The target was a thioesterase from an Anaerolineales bacterium, possibly a single domain of the protein, and the starting binder was a nanobody (VHH).

Target sequence: MQRDDFSFWHRYQLNLHEVGGDGSLHDFHAVQLANAALSHFLRAHDCQLARLGTPPYFRTRWVTVELNPPAPFDSWLEFGVRVAGINEARVHFEVVAYRPDVVEPVLICQLEWEQVDRAGRPAPLTAAQIANLTGRAT

Starting design: DVQLVESGGGLVQPGGSLRLSCAASESIVSRNDMAWYRQGPGEQRELVAVIFISGGLVYADSVKGRFTISRDNAKNMVYLLMSNLRPEDTAVYYCNRLLPTPWGQGTQVTVSS

Predicted starting complex, target first:
Amino acid sequence: MQRDDFSFWHRYQLNLHEVGGDGSLHDFHAVQLANAALSHFLRAHDCQLARLGTPPYFRTRWVTVELNPPAPFDSWLEFGVRVAGINEARVHFEVVAYRPDVVEPVLICQLEWEQVDRAGRPAPLTAAQIANLTGRAT
Amino acid sequence: DVQLVESGGGLVQPGGSLRLSCAASESIVSRNDMAWYRQGPGEQRELVAVIFISGGLVYADSVKGRFTISRDNAKNMVYLLMSNLRPEDTAVYYCNRLLPTPWGQGTQVTVSS
Repeated sequence: MQRDDFSFWHRYQLNLHEVGGDGSLHDFHAVQLANAALSHFLRAHDCQLARLGTPPYFRTRWVTVELNPPAPFDSWLEFGVRVAGINEARVHFEVVAYRPDVVEPVLICQLEWEQVDRAGRPAPLTAAQIANLTGRAT
Repeated sequence: DVQLVESGGGLVQPGGSLRLSCAASESIVSRNDMAWYRQGPGEQRELVAVIFISGGLVYADSVKGRFTISRDNAKNMVYLLMSNLRPEDTAVYYCNRLLPTPWGQGTQVTVSS
């Protein structure tokens, strides 16, 4: 996985509470930050998928997180976000975070979401949703 | 090195049919979810049909029941069979990966009496 795999970027400066005593990023904060970056991606792609109380809904099917070398608490992180795949009702996002000028990512997060109807059954993405997810950010 | 070449467009009467073809370089078709898009005069490009690697299909509401997307992995080809064409289907049609690379020139479809 390389920086060139991503065209959407979001910068974030770590807060003190997000790192441990050794300066490493806590796993639950890593997931929280990855989701925040994903929200910025979705907004930039005109994909306000999580409109409160309005079906169809997205639910998380699974999340994986890989944490690498410590990220000092006042460091800037550069978050890359991309859609890695779509399969009917499911969307696979990749979210990575880098320190500036460092080749190795400090965070690699994979997320799979599934769109469901009011009854909780898989609801395939529409052509419009797919076009927004896979189009250019503005 | 990716190249996508659309062909098969033309002038057709309402209710007519056309079959568009997309020739892709190398093994792009077998390794990617593929799609057809279209862009009418002064309009934004819109997604028309998707064929996923899994074989799943998605169509825009405006073309459901009239258009069929398919592919031939061995020939690196994607097709769009358009039937019962309407004047509002007039557009330049493009194929691409669902996560798009640079666009080809497209192929013009004109539906007019």

All structures here were computed, and every effect on binding is a prediction rather than a measurement. Numbering runs sequentially along each chain and follows no antibody scheme.

The starting design lay across a helix and a neighboring strand of the target. On the helix, framework residue L47 packed against target A127, I130 and A131, and V58 of CDR2 against A127 and I130. In CDR3, L98 met target I130 and L99 met target T134. On the strand, F52 of CDR2 rested on target I86 and N87. Each mutant carried swaps in the binder and was compared with the template, meaning the best design up to that point.

## Mutant 1: F52V and L99W

Valine replaced F52, which lay on target I86 and N87, and tryptophan replaced L99, which touched target T134. The mutant ranked lower and could not be placed reliably on the target. Loss of the aromatic ring, crowding by the tryptophan, or both may have been responsible.

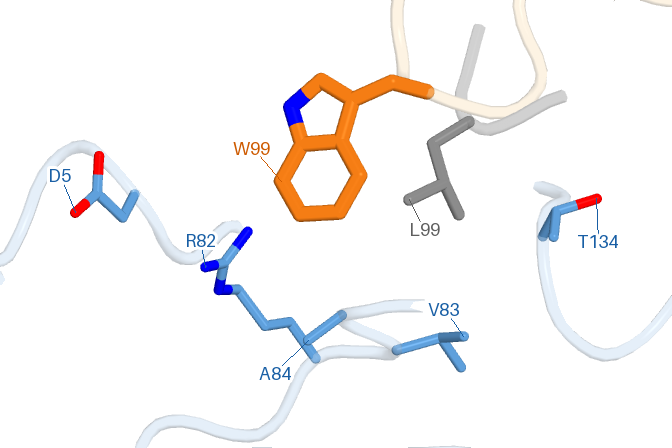
L99W overlaid on the earlier pose near target V83, A84 and T134, with the old side chain gray, the new one orange and target residues blue. The close-ups each come from a single predicted structure, whose polar contacts are dashed; the text follows the consensus of the predictions, so the two can differ.

## Mutant 2: R31T and F52W

R31 in CDR1, which had no lasting target contact, became threonine, and F52, on target I86 and N87, became tryptophan. This mutant was predicted to bind better and became the template. W52 packed against target N87, E88 and I130, while T31 made no stable contact. The larger ring probably helped by bridging strand and helix, although the swaps were not tested separately.

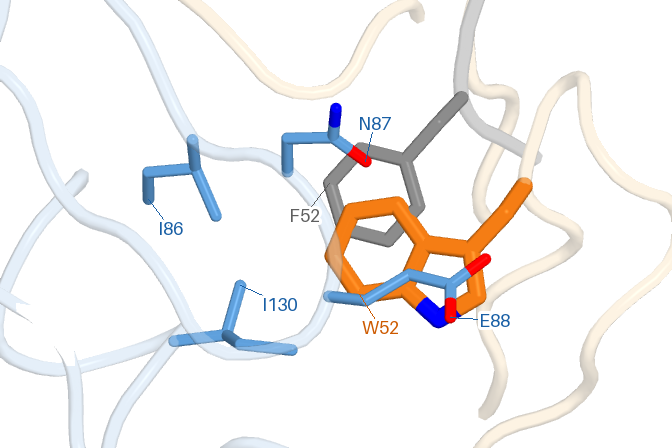
F52W with target I86, N87, E88 and I130.

## Mutant 3: W52Y and V58I

Tyrosine replaced W52, which spanned target N87, E88 and I130, and isoleucine replaced V58, which met target A127 and I130. The modelled interface deteriorated. Y52 kept only E88 and I58 only A127. Binder Y37 gained a hydrogen bond to target T134 and packed on T134 and G135, which apparently did not compensate for the lost packing.

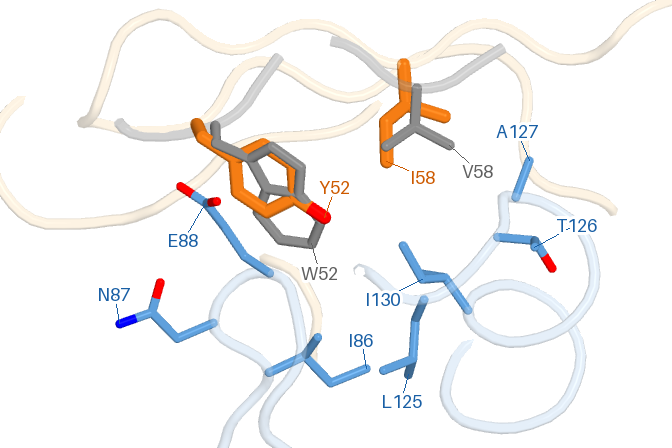
W52Y and V58I near target N87, E88, A127 and I130.

## Mutant 4: W52F and V58T

The same residues, both in contact with target I130, became phenylalanine and threonine. The pair was computed to be unfavorable. F52 retained target N87 and E88, and T58 retained A127, but neither reached I130. Binder L99 picked up target V83 and A84. A smaller ring and a more polar side chain plausibly covered the hydrophobic helix face less well.

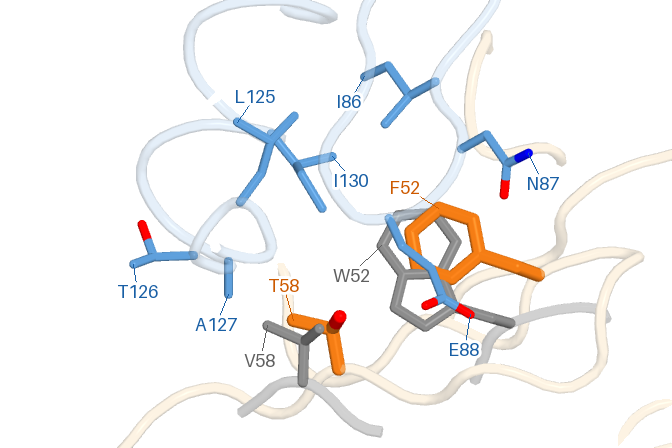
W52F and V58T near target N87, E88, A127 and I130.

## Mutant 5: V58L and Y59K

In CDR2, V58, on target A127 and I130, became leucine, and Y59, which grazed A127, became lysine. The mutant was predicted to bind worse. L58 held only A127 and K59 had no stable contact, although L99 again gained target V83 and A84. Either the altered branching or the new charge may have suited this nonpolar surface poorly.

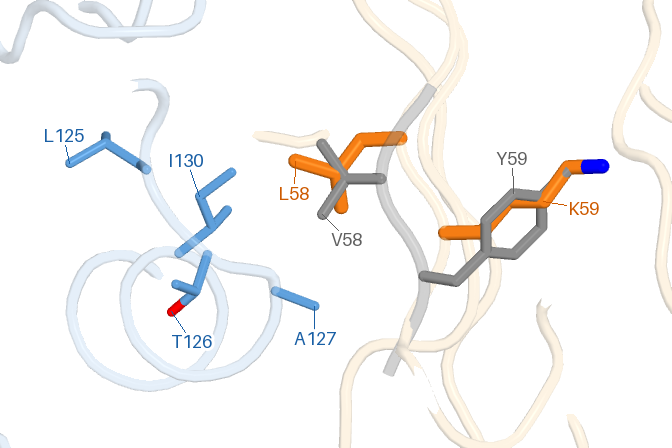
V58L and Y59K near target A127 and I130.

## Mutant 6: L99M

L99, which in this template rested on target G85, was changed to methionine. The mutant ranked lower. M99 spread over target V83, A84 and G85, but binder V58 lost target I130. The longer side chain may have shifted the binder away from the helix; wider contact with the strand was not enough.

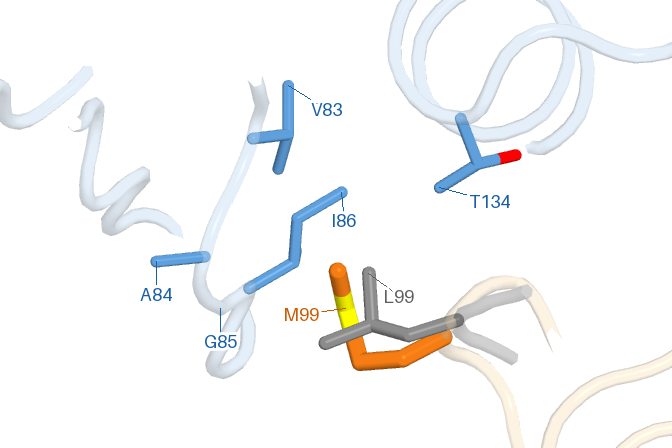
L99M beside target V83, A84 and G85.

## Mutant 7: V50W and S54Q

In CDR2, tryptophan replaced V50, which brushed target I130, and glutamine replaced S54, which was hydrogen-bonded to target E88. Predicted binding was far worse, and no dependable pose emerged. The tryptophan may have been too bulky beside the helix, and glutamine too long to reproduce the serine's bond.

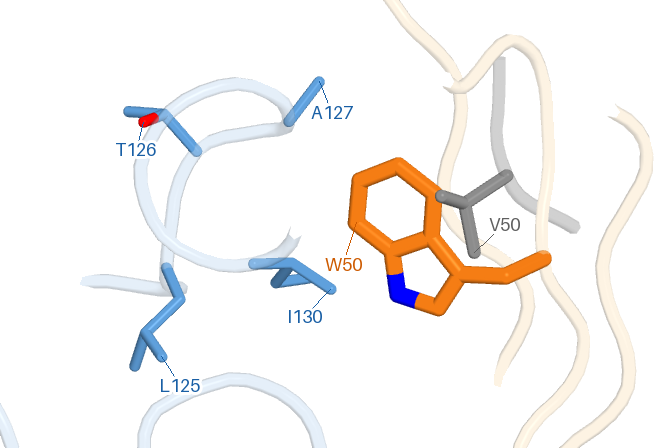
V50W near target A127 and I130.

## Mutant 8: W52I and L99F

W52, on target N87, E88 and I130, became isoleucine, and L99, on target G85, became phenylalanine. The combination was computed to be strongly unfavorable, and the binder's position was uncertain. As in mutant 1, a ring had been removed at 52 and added at 99, so the two effects remained confounded.

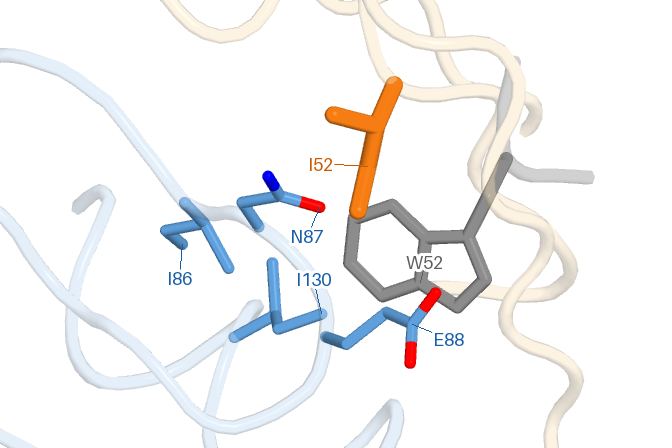
W52I with target I86, N87, E88 and I130.

## Mutant 9: S54Q and L98F

Glutamine again replaced S54, the hydrogen-bond partner of target E88, while phenylalanine replaced L98, which packed on target I86 and I130. The mutant ranked far lower and lacked a trustworthy pose. A rigid ring may not have fitted between the isoleucines, but S54Q, shared with mutant 7, could also account for the result.

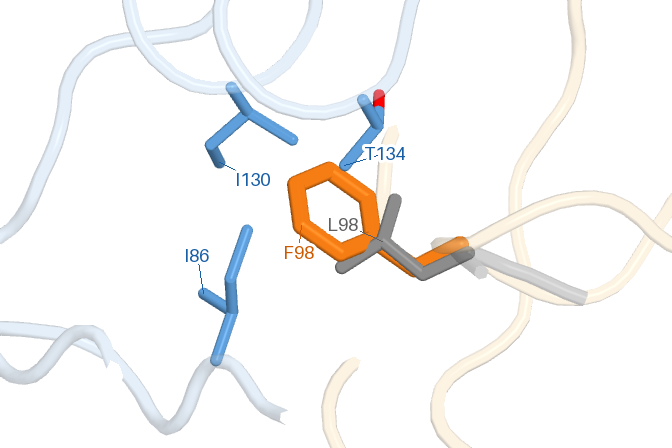
L98F overlaid on the earlier pose near target I86, I130 and T134.

## Mutant 10: D33N and G56S

D33 in CDR1, in marginal contact with target I86, became asparagine, and G56 in CDR2, with no regular contact, became serine. The modelled interface improved, and this mutant became the template. N33 formed hydrogen bonds to the backbone of target I86 and to N87, while S56 only grazed target E88. Binder Y37 gained a hydrogen bond to target T134, and V58 lost target I130.

Unlike a charged aspartate, asparagine can donate hydrogen bonds as well as accept them, which suits a strand edge. That was the likelier source of the gain, though neither swap was isolated.

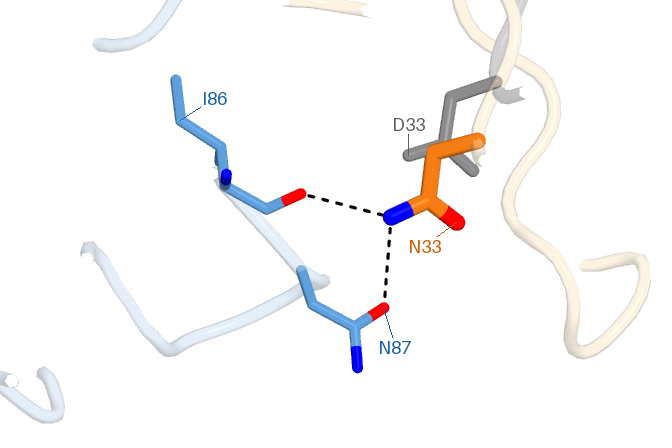
D33N beside target I86 and N87.

## Mutant 11: V50S and S54D

V50, lightly touching target I130, was swapped for serine, and S54, bonded to target E88, for aspartate. The mutant was predicted to bind far worse, with no well-defined placement. Aspartate would be expected to repel E88, and serine may have weakened the nonpolar surface facing I130.

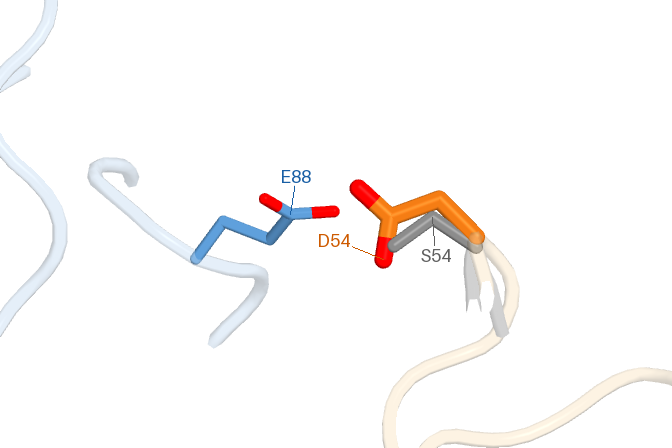
S54D overlaid on the earlier pose beside target E88.

## Mutant 12: S54Y and Y59R

Tyrosine replaced S54, bonded to target E88, and arginine replaced Y59, at the fringe of target A127. The modelled interface deteriorated sharply. Y54 merely brushed E88, while R59 stayed in slight contact with A127. Loss of the hydrogen bond was a plausible cause, since every mutant lacking S54 ranked far lower, though each carried a second swap.

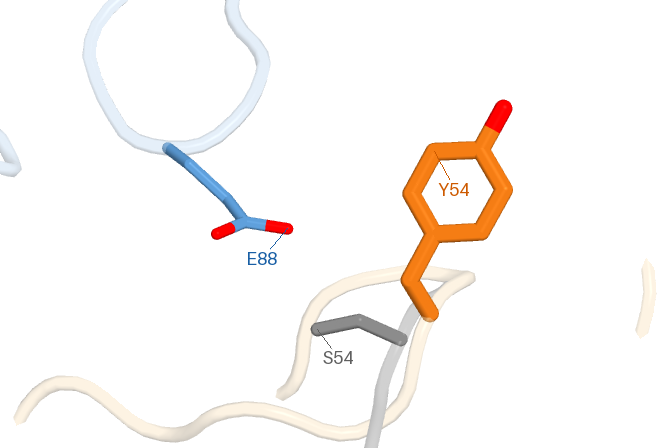
S54Y beside target E88.

## Mutant 13: S30G

S30 in CDR1, which made no consistent target contact, became glycine. Predicted binding was essentially unchanged, and the template was kept. G30 also made no stable contact, suggesting that this position lay outside the interface.

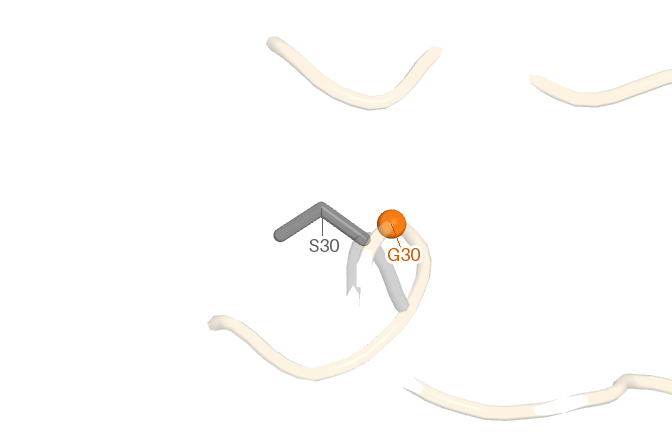
S30G, with no target residue near enough to draw.

## Mutant 14: W52S

W52, by now packed against target I86, N87, E88 and I130, was reduced to serine. The swap was computed to be highly unfavorable and left no reliable pose. Made alone, it showed how heavily the modelled complex depended on this side chain, probably because serine could not fill the space between strand and helix.

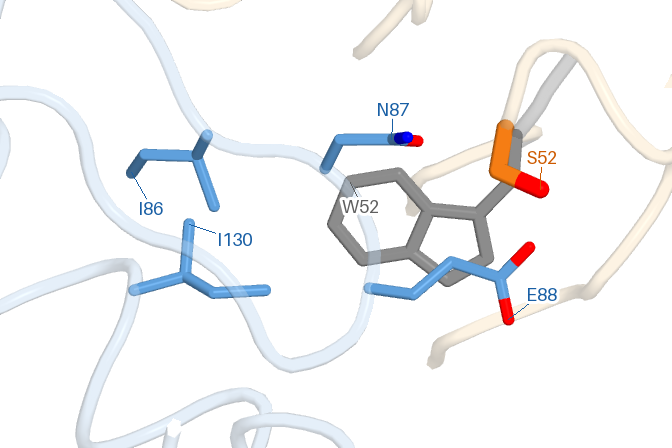
W52S overlaid on the earlier pose with target I86, N87, E88 and I130.

## Mutant 15: P100R

P100 in CDR3, which just reached target V83, became arginine. The mutant ranked about level with the template, which was retained. R100 found no stable partner. Binder L99 gained target G85 and T134, while Y37 lost its bond to target T134 and L47 lost target A131. These changes may have offset one another.

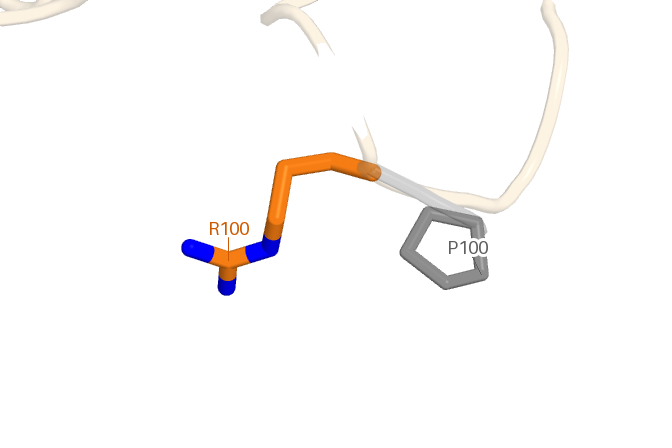
P100R with the old binder overlaid on the new pose and no target residue near enough to draw.

## Mutant 16: N33S and Y59K

Serine replaced N33, hydrogen-bonded to target I86 and N87, and lysine replaced Y59, which grazed target A127. The mutant was predicted to bind worse. Yet S33 kept the hydrogen bonds, and K59 still grazed A127. Binder I53 even gained packing and a backbone hydrogen bond with target N87, and L98 gained target I86. The contacts did not explain the decline, although every mutant with a positive charge at 59 ranked lower.

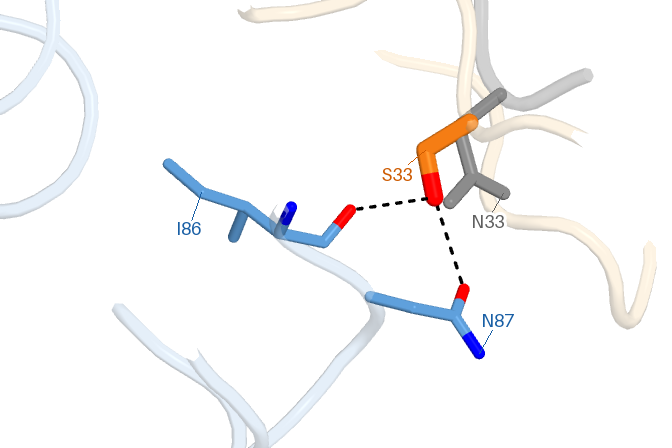
N33S beside target I86 and N87.

## Mutant 17: Y59F and L99N

Y59, marginally touching target A127, became phenylalanine, and L99, now only skimming target A84 and G85, became asparagine. The pair was computed to be roughly neutral and was not carried forward. Both new residues kept those light contacts, and binder L98 gained target I86. Neither the tyrosine hydroxyl nor a nonpolar residue at 99 appeared essential in this template.

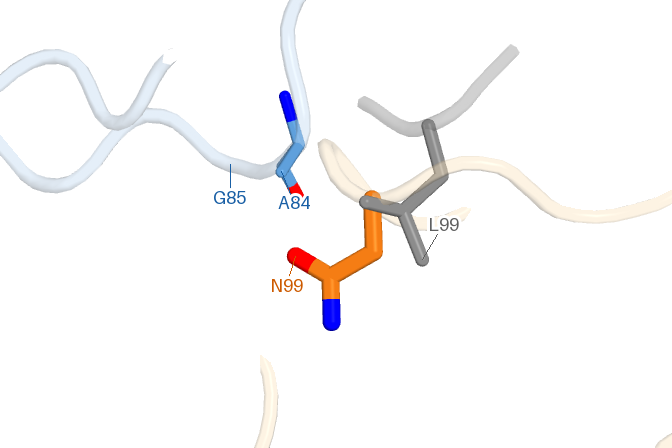
L99N beside target A84 and G85.

## Mutant 18: P100G

P100, in slight contact with target V83, became glycine. The mutant ranked higher and became the template. G100 had no stable contact itself, but binder L98 gained packing on target I86 and I130, and L99 on target V83, while Y37 lost its bond to target T134. Added backbone freedom probably let the leucines settle against the target. Because arginine had been neutral here, removing proline was apparently not sufficient by itself.

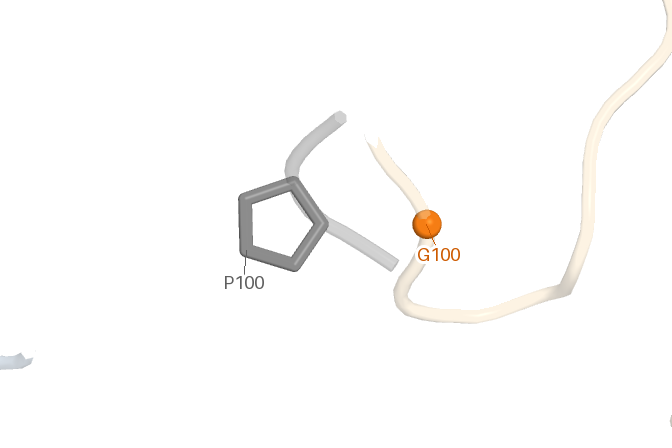
P100G with the old binder overlaid on the new pose and no target residue near enough to draw.

## The final design

Mutant 18 was the best design overall. It carried R31T, D33N, F52W, G56S and P100G, had a confidently modelled interface, and was predicted to bind far better than the starting design.

Final design: DVQLVESGGGLVQPGGSLRLSCAASESIVSTNNMAWYRQGPGEQRELVAVIWISGSLVYADSVKGRFTISRDNAKNMVYLLMSNLRPEDTAVYYCNRLLGTPWGQGTQVTVSS

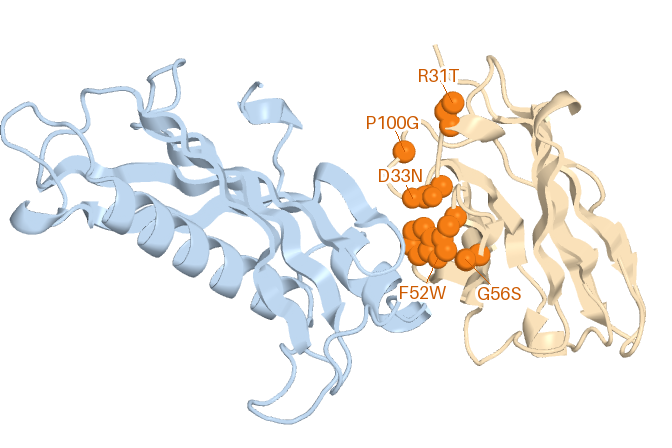
The whole final complex, with the target pale blue, the binder pale orange and side chains that differ from the start as orange spheres.

The predictions favored a binder that covered the target's helix and strand together. Tryptophan at binder position 52 spanned target I86, N87, E88 and I130. Medium-sized aliphatic residues supplied the remaining packing: L47 on target A127, I130 and A131, V58 on A127, L98 on I86 and I130, and L99 on V83, G85 and T134, apparently helped by glycine at 100. Along the strand and adjoining loop, compact neutral polar residues were preferred, with N33 bonding to the target's I86 backbone and N87, and S54 to target E88.

The clearest predicted liability was a small side chain at 52, and methionine at 99 was also unfavorable alone. Evidence from paired swaps argued, less firmly, against smaller rings at 52, replacing V50, S54 or V58, aromatic residues at 98 or 99, and a positive charge at 59.